# Reading a nanobody interface on a bacterial transcriptional regulator

A histidine at the end of a helix marks this site on the target, a transcriptional regulator from Gammaproteobacteria, and the starting nanobody gathers several side chains around it. All structures and binding effects described here are computed predictions rather than measurements.

Target sequence: MRNSTASQKKQSKGSSGNWHRADIVAALHKRGLTLASLSRSHGLAPRTLNNALERHYPRAERIIAGALDTIPETLWPERYELKTGQKSK

Starting nanobody: QVQLVESGGGMVQPGGSLRLSCAASGFTDEVILSSWVRRAPGKGPEWVSTIWHRTGKPDYADSVKGRFTISRDNAKNTLYLQMNSLKPEDTALYYCAKLVGSGGSAFIYWGQGTQVTVSS

The predicted pose of the binder on its target:
């Protein structure tokens, strides 16, 4: 194994860390979406959804997660208290 | 040809109700979401509500939560916004938008808007 990535960040199947921003952007692109197109469809400034990649921003998180057919707690478990006692799939 | 046509706007007194419709035609690609966005006089666009097509899950701006309900009728290919307990602050031109994914691209379609006026 040549990879010394911070394994704690992507480790547990039952409790995972936040998705990397690159993985979120890639998942959107696979669906033909961008953060900009999602922002525009919600009447938001073009970079508004990018703020969710940097910090806790519940509305933007719901928009991004919905675009990926999931919930914010799946993408950013470390940001949500619901993760404490709930098993992830 | 893709078309989105809003209707159901009008003049109403505070506390009243209106139901907006957005009739869609000509969509051949998968619609990911539908949104209502409003533009009040002298103001920029304000998001009102979104419904995710795959899950059917709705979401609302805090200012309208509990008063407005977004829904779809797939058989009629129509998006609705039921607006109850209307306030003067809800006065705006209401647009429907649809975000469509096709291959590696995303396309946004907008209707012409329908006017809602709430005055005492």
């Amino acid at each position: 194994m040549r990879n010394s990535t911070a394994s704690q960040k992507k480790q547990s199947k039952g409790s995972s860390g936040n998705w990397h921003r690159a993985d979120i952007v890639a998942a959107l692109h696979k669906r033909g979406l961008t953060l900009a197109s999602l922002s525009r469809s919600h009447g938001l400034a073009p970079r508004t959804l990018n703020n969710a990649l940097e910090r806790h921003y519940p509305r933007a998180e719901r928009i991004i997660a919905g675009a990926l057919d999931t919930i914010p707690e799946t993408l950013w478990p470390e940001r949500y208290e619901l993760k404490t006692g709930q098993k992830s799939k | 040809q893709v078309q989105l046509v809003e209707s159901g706007g009008g003049m109403v007194q505070p506390g009243g109700s209106l139901r907006l419709s957005c009739a869609a035609s000509g969509f051949t690609d998968e619609v990911i979401l539908s949104s209502w966005v409003r533009r009040a006089p002298g103001k920029g666009p304000e998001w009102v509500s979104t419904i995710w097509h795959r899950t059917g899950k709705p979401d609302y701006a805090d200012s309208v939560k509990g008063r407005f309900t977004i829904s779809r009728d797939n058989a009629k290919n129509t998006l609705y916004l039921q607006m109850n307990s209307l306030k003067p602050e809800d006065t705006a031109l209401y647009y429907c938008a649809k975000l469509v994914g096709s291959g590696g691209s995303a396309f946004i379609y907008w209707g012409q808007g329908t006017q809602v006026t709430v005055s005492s």

Numbering is sequential along each chain and follows no antibody scheme. Binder L33, V37, W47 and T50 surround that histidine, target H42, while binder L99 and I108 lie along the same helix. Binder W52 reaches a second helix, and binder R54 and D59 form salt bridges with target D69 and R62, respectively. Each mutant makes one replacement in the running best, initially the starting nanobody.

## A106P

What happens when proline replaces alanine in CDR3?

Result: A106P is predicted to be beneficial and becomes the running best. Alanine touches target L33 and makes a backbone hydrogen bond with target G32. Proline gives up that bond but rests against target L33, T34 and S37. The broader packing may outweigh both the missing bond and the loss of packing between binder D59 and target R62.

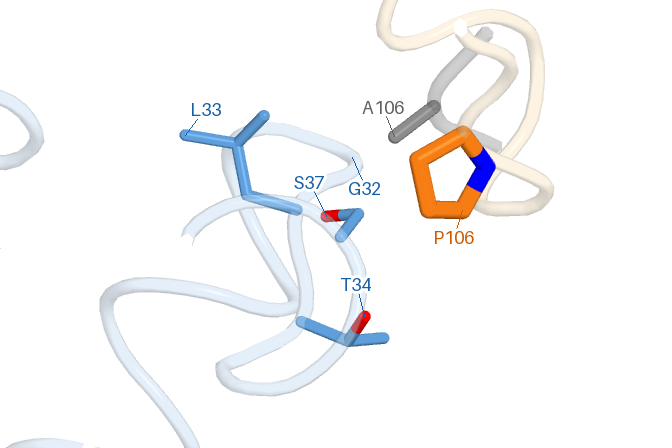
A106P is shown with the old side chain in gray, the new one in orange and target G32, L33, T34 and S37 in blue. These views use one predicted model apiece and draw its polar contacts as dashes; the text follows the consensus of the predictions, so the two can differ.

## W52H

Can histidine stand in for the CDR2 tryptophan?

Result: The mutant scores below the running best, so W52 stays. Tryptophan spans target L38, I63, G66 and A67, whereas histidine reaches only G66 and A67. Added packing between binder V37 and target H42 apparently cannot make up for the lost hydrophobic contact.

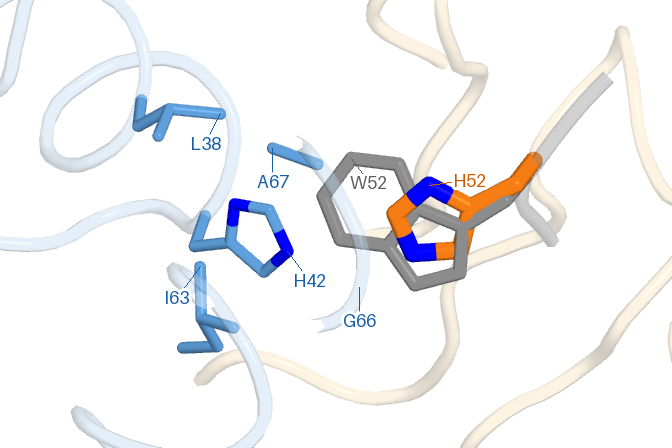
W52H is shown with target L38, H42, I63, G66 and A67.

## P106L

How does leucine compare with the new proline?

Result: P106L is predicted to be neutral, and proline is kept. Leucine still meets target L33 and S37, trading T34 for G32. Elsewhere, the backbone of binder Y60 gains a hydrogen bond to target R62, while binder L99 leaves target L33. The proline ring itself seems dispensable.

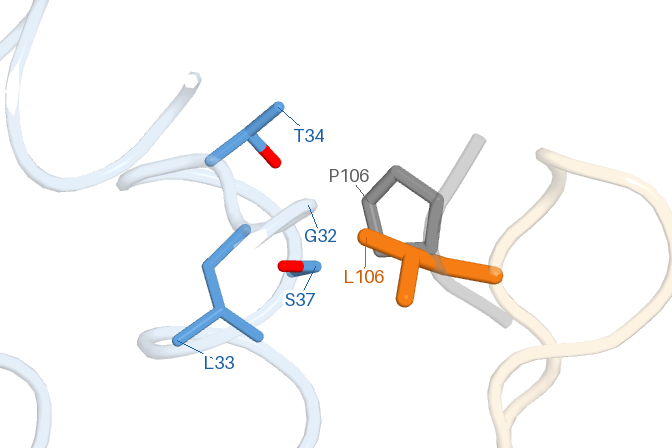
P106L appears beside target G32, L33, T34 and S37.

## S35T

What does an extra methyl group do at this CDR1 serine?

Result: The modelled interface improves, and S35T is carried forward. Threonine preserves the hydrogen bond to the backbone of target S41 and adds packing against H42, plausibly by filling a small gap. Binder V37 also gains packing with target H42, as does binder D59 with target R62.

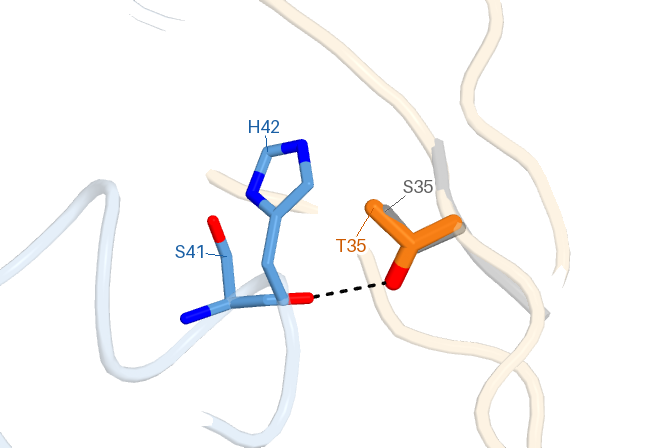
S35T is drawn with target S41 and H42.

## I108N

What follows when this CDR3 isoleucine becomes a polar asparagine?

Result: The mutant scores about level with the running best, which retains I108. Both side chains lie against target R40 and S41, but asparagine exchanges packing on S37 for a hydrogen bond to its backbone. That bond may offset the packing also lost between binder T50 and target H42, and between binder L99 and target S41.

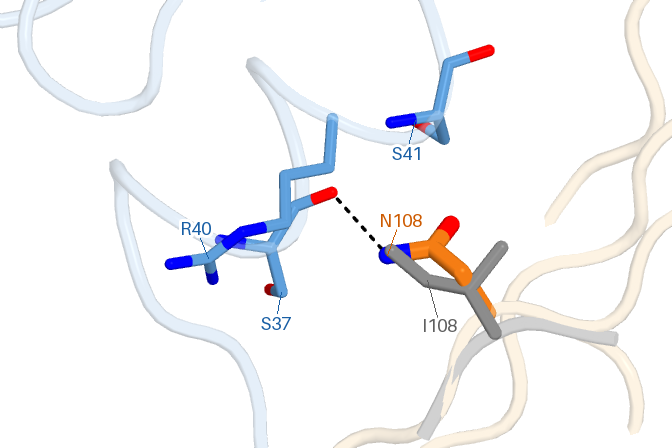
I108N is shown with target S37, R40 and S41.

## L33I

Does the branching of binder L33 in CDR1 matter?

Result: L33I is predicted to destabilize the complex and is dropped. Leucine sits against target H42, while isoleucine only grazes L38, S41 and H42. Branching nearer the backbone probably fits the histidine less well. Binder D59 also loses its packing with target R62.

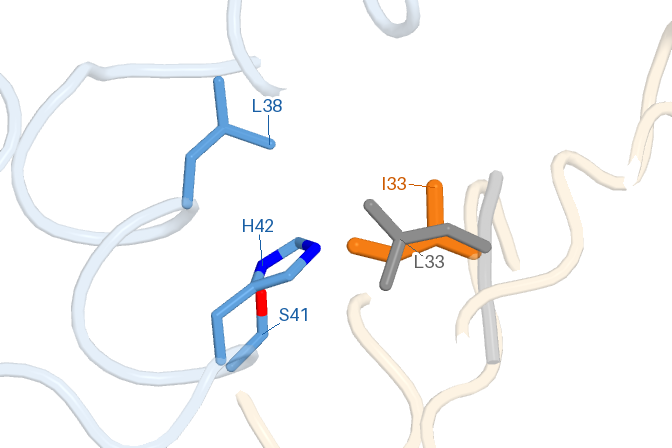
Binder L33I appears with target L38, S41 and H42.

## T35V

What if a methyl group takes the place of the threonine hydroxyl?

Result: The modelled interface deteriorates sharply, and T35 remains. Valine has nearly the same shape and still touches target S41 and H42, but it cannot hydrogen-bond to the S41 backbone. This comparison suggests that the hydroxyl supplies much of the position's value.

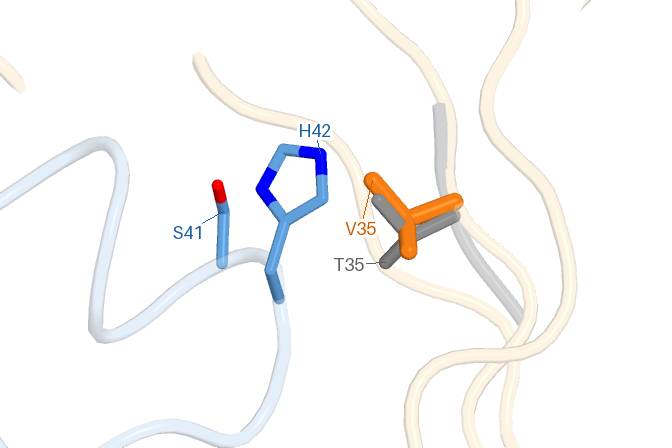
T35V is shown beside target S41 and H42.

## I108W

How does tryptophan fare at binder position 108?

Result: I108W is predicted to be strongly deleterious and is set aside. Isoleucine lies along target S37, R40 and S41, but the mutant cannot be placed reliably on the target, so its contacts are unknown. Since the compact asparagine is tolerated, excess bulk is a reasonable guess.

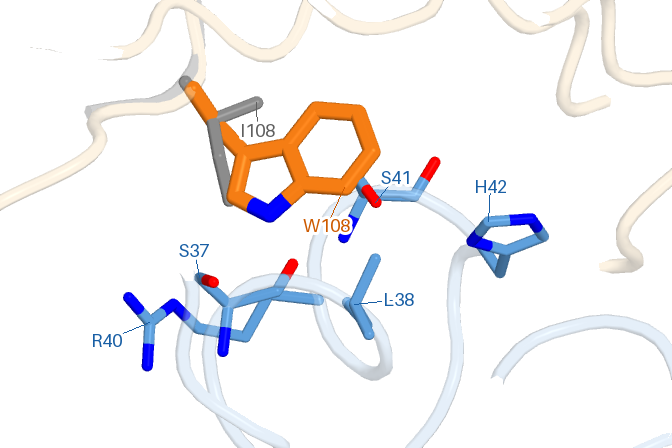
I108W is laid onto the earlier design's pose, with target S37, L38, R40, S41 and H42.

## T35Y

Can tyrosine supply the hydroxyl at binder position 35?

Result: This mutant scores far below the running best, which keeps threonine. No dependable arrangement of the complex emerges. Tyrosine carries its hydroxyl beyond a large ring, probably too far out to reproduce threonine's bond to target S41 while fitting beside H42.

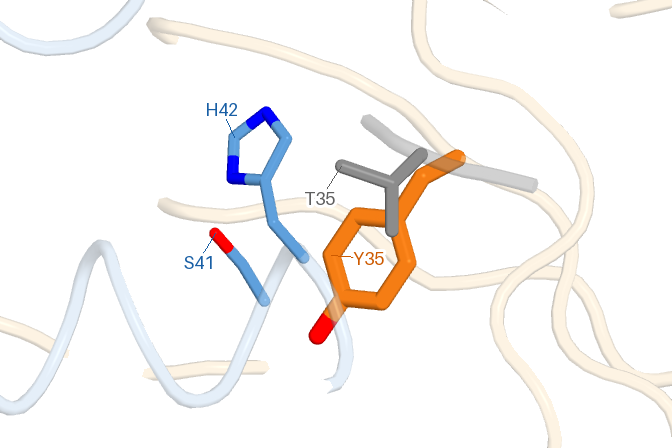
T35Y is drawn with target S41 and H42.

## P106S

What does a small polar residue do at binder position 106?

Result: The modelled interface deteriorates, so proline stays. In the running best, proline nestles against target G32, L33, T34 and S37. Serine replaces this packing with hydrogen bonds to S37 and the G32 backbone, which may be worth less because water competes for the same partners.

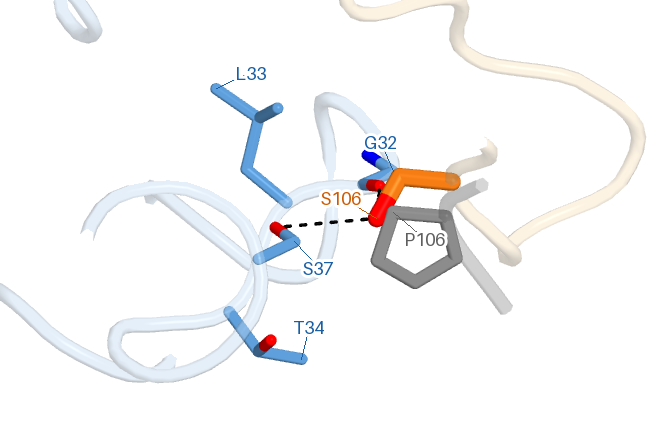
P106S appears with target G32, L33, T34 and S37.

## L99F

How does an aromatic ring compare with this CDR3 leucine?

Result: L99F is predicted to destabilize the complex greatly and is not kept. Leucine fits among target L33, S37, L38 and S41, where a loop meets a helix. The mutant yields no trustworthy binding geometry, perhaps because a rigid ring crowds that junction.

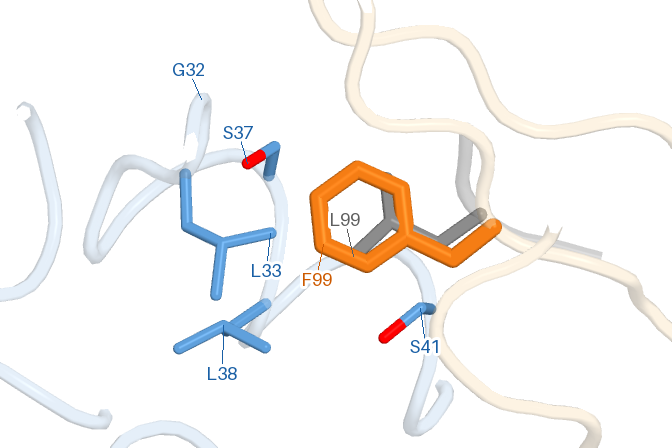
L99F is shown with target G32, L33, S37, L38 and S41.

## W52H with T35 present

How does histidine fare in CDR2 now that the binder carries T35?

Result: The replacement is again predicted to be deleterious, and tryptophan is retained. Histidine touches only target G66, losing L38, I63 and A67. A new hydrogen bond from the binder Y60 backbone to target R62 does not appear to compensate.

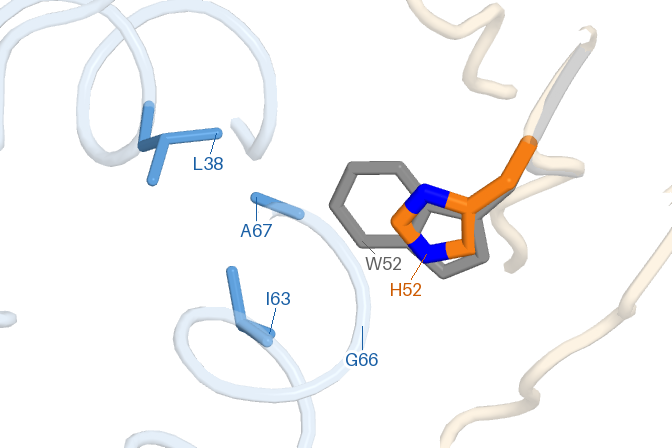
W52H is drawn with target L38, I63, G66 and A67.

## G103N

What comes of giving CDR3 G103 an amide side chain?

Result: G103N is predicted to be neutral, and the running best is unchanged. Neither glycine nor asparagine keeps a consistent contact with the target, which probably explains the indifference.

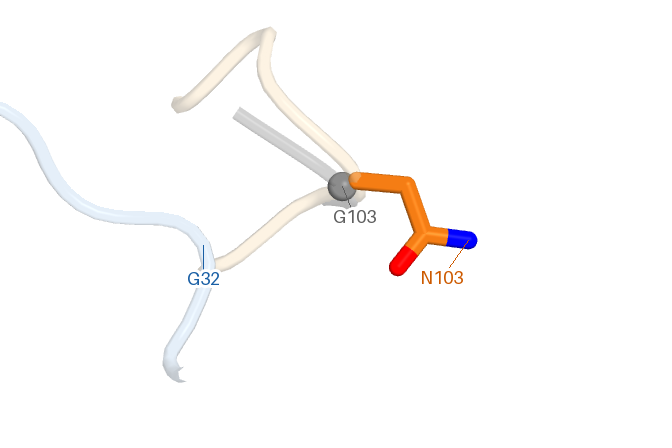
G103N is shown with target G32.

## L99W

What happens with tryptophan at binder position 99?

Result: The mutant scores far below the running best, so L99 stays. Leucine's packing against target L33, S37, L38 and S41 gives way to a model too uncertain to interpret. Together with L99F, this suggests too little room for an aromatic side chain.

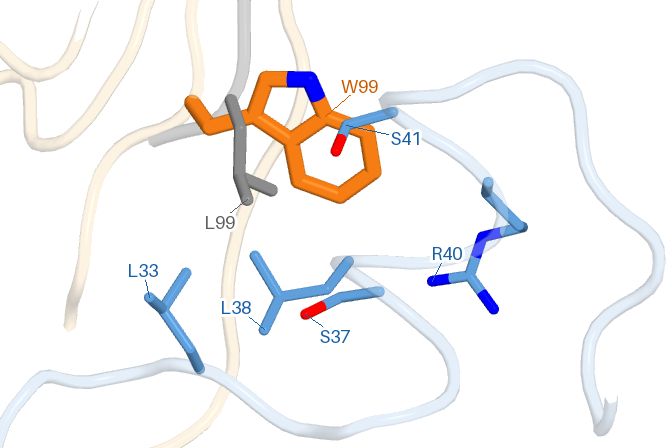
L99W appears with target L33, S37, L38, R40 and S41.

## G101L

What comes of giving CDR3 G101 a leucine side chain?

Result: G101L is predicted to stabilize the complex and joins the running best. Glycine only brushes target R31 and G32, whereas leucine settles against G32, plausibly covering exposed loop surface. The binder Y60 backbone also gains a hydrogen bond to target R62, and binder P106 loses contact with target L33, so the effect may not be purely local.

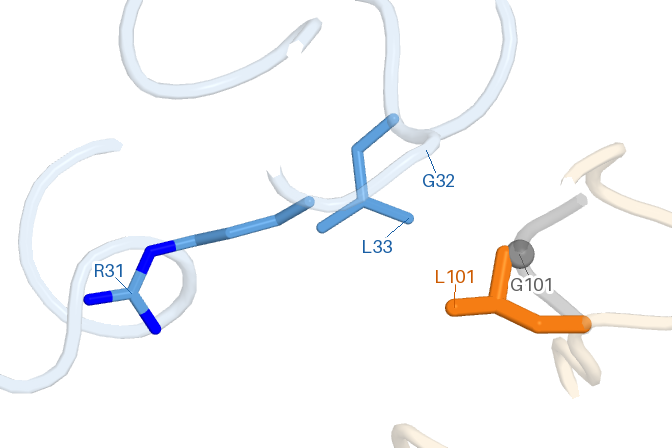
G101L is shown with target R31, G32 and L33.

## W52H with T35 and L101 present

Does binder L101 change the response to histidine at position 52?

Result: The modelled interface deteriorates severely, and W52 is kept. Histidine again holds only target G66, giving up L38, I63 and A67. This time the nanobody also shifts on the target and binder R54 loses its salt bridge with target D69, which may account for the larger penalty.

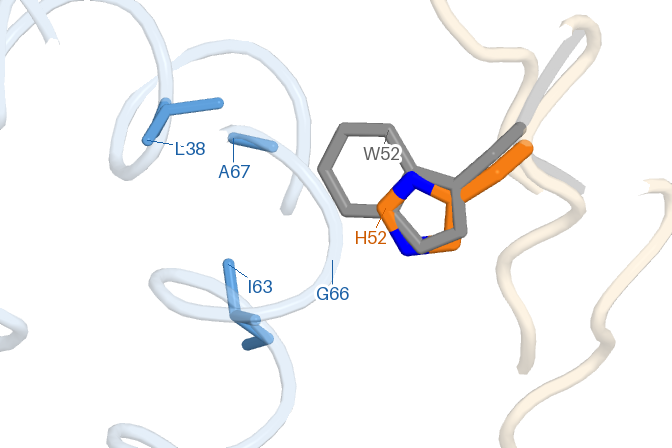
W52H appears beside target L38, I63, G66 and A67.

## S35T, G101L and A106P together

The overall best design carries S35T, G101L and A106P. It scores far above the starting nanobody, and its interface is predicted with confidence.

Final sequence: QVQLVESGGGMVQPGGSLRLSCAASGFTDEVILSTWVRRAPGKGPEWVSTIWHRTGKPDYADSVKGRFTISRDNAKNTLYLQMNSLKPEDTALYYCAKLVLSGGSPFIYWGQGTQVTVSS

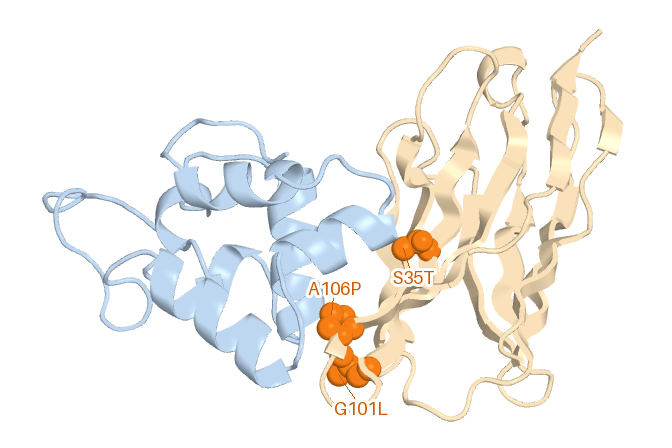
The whole final complex is shown with the target in pale blue, the binder in pale orange and the side chains from S35T, G101L and A106P as orange spheres.

## What this target wants from a binder

The predictions favor a close fit around target S41 and H42. Binder position 35 does best with threonine, whose short side chain offers both a hydroxyl and packing, and binder position 33 prefers leucine to isoleucine. At binder position 52, tryptophan covers the nonpolar patch of target L38, I63, G66 and A67 and outranks histidine in every background tried.

In CDR3, the predictions favor moderate size: leucine at 99 and 101, proline or leucine at 106, and isoleucine or asparagine at 108. Position 103 accepts glycine or asparagine. Binder T50 hydrogen-bonds to target H42, and binder R54 and D59 keep their salt bridges, but no mutant tests these residues directly.

The models argue against aromatic bulk at binder positions 35, 99 and 108, against removing the hydroxyl at 35, and against trading packing at 52 or 106 for a smaller polar side chain.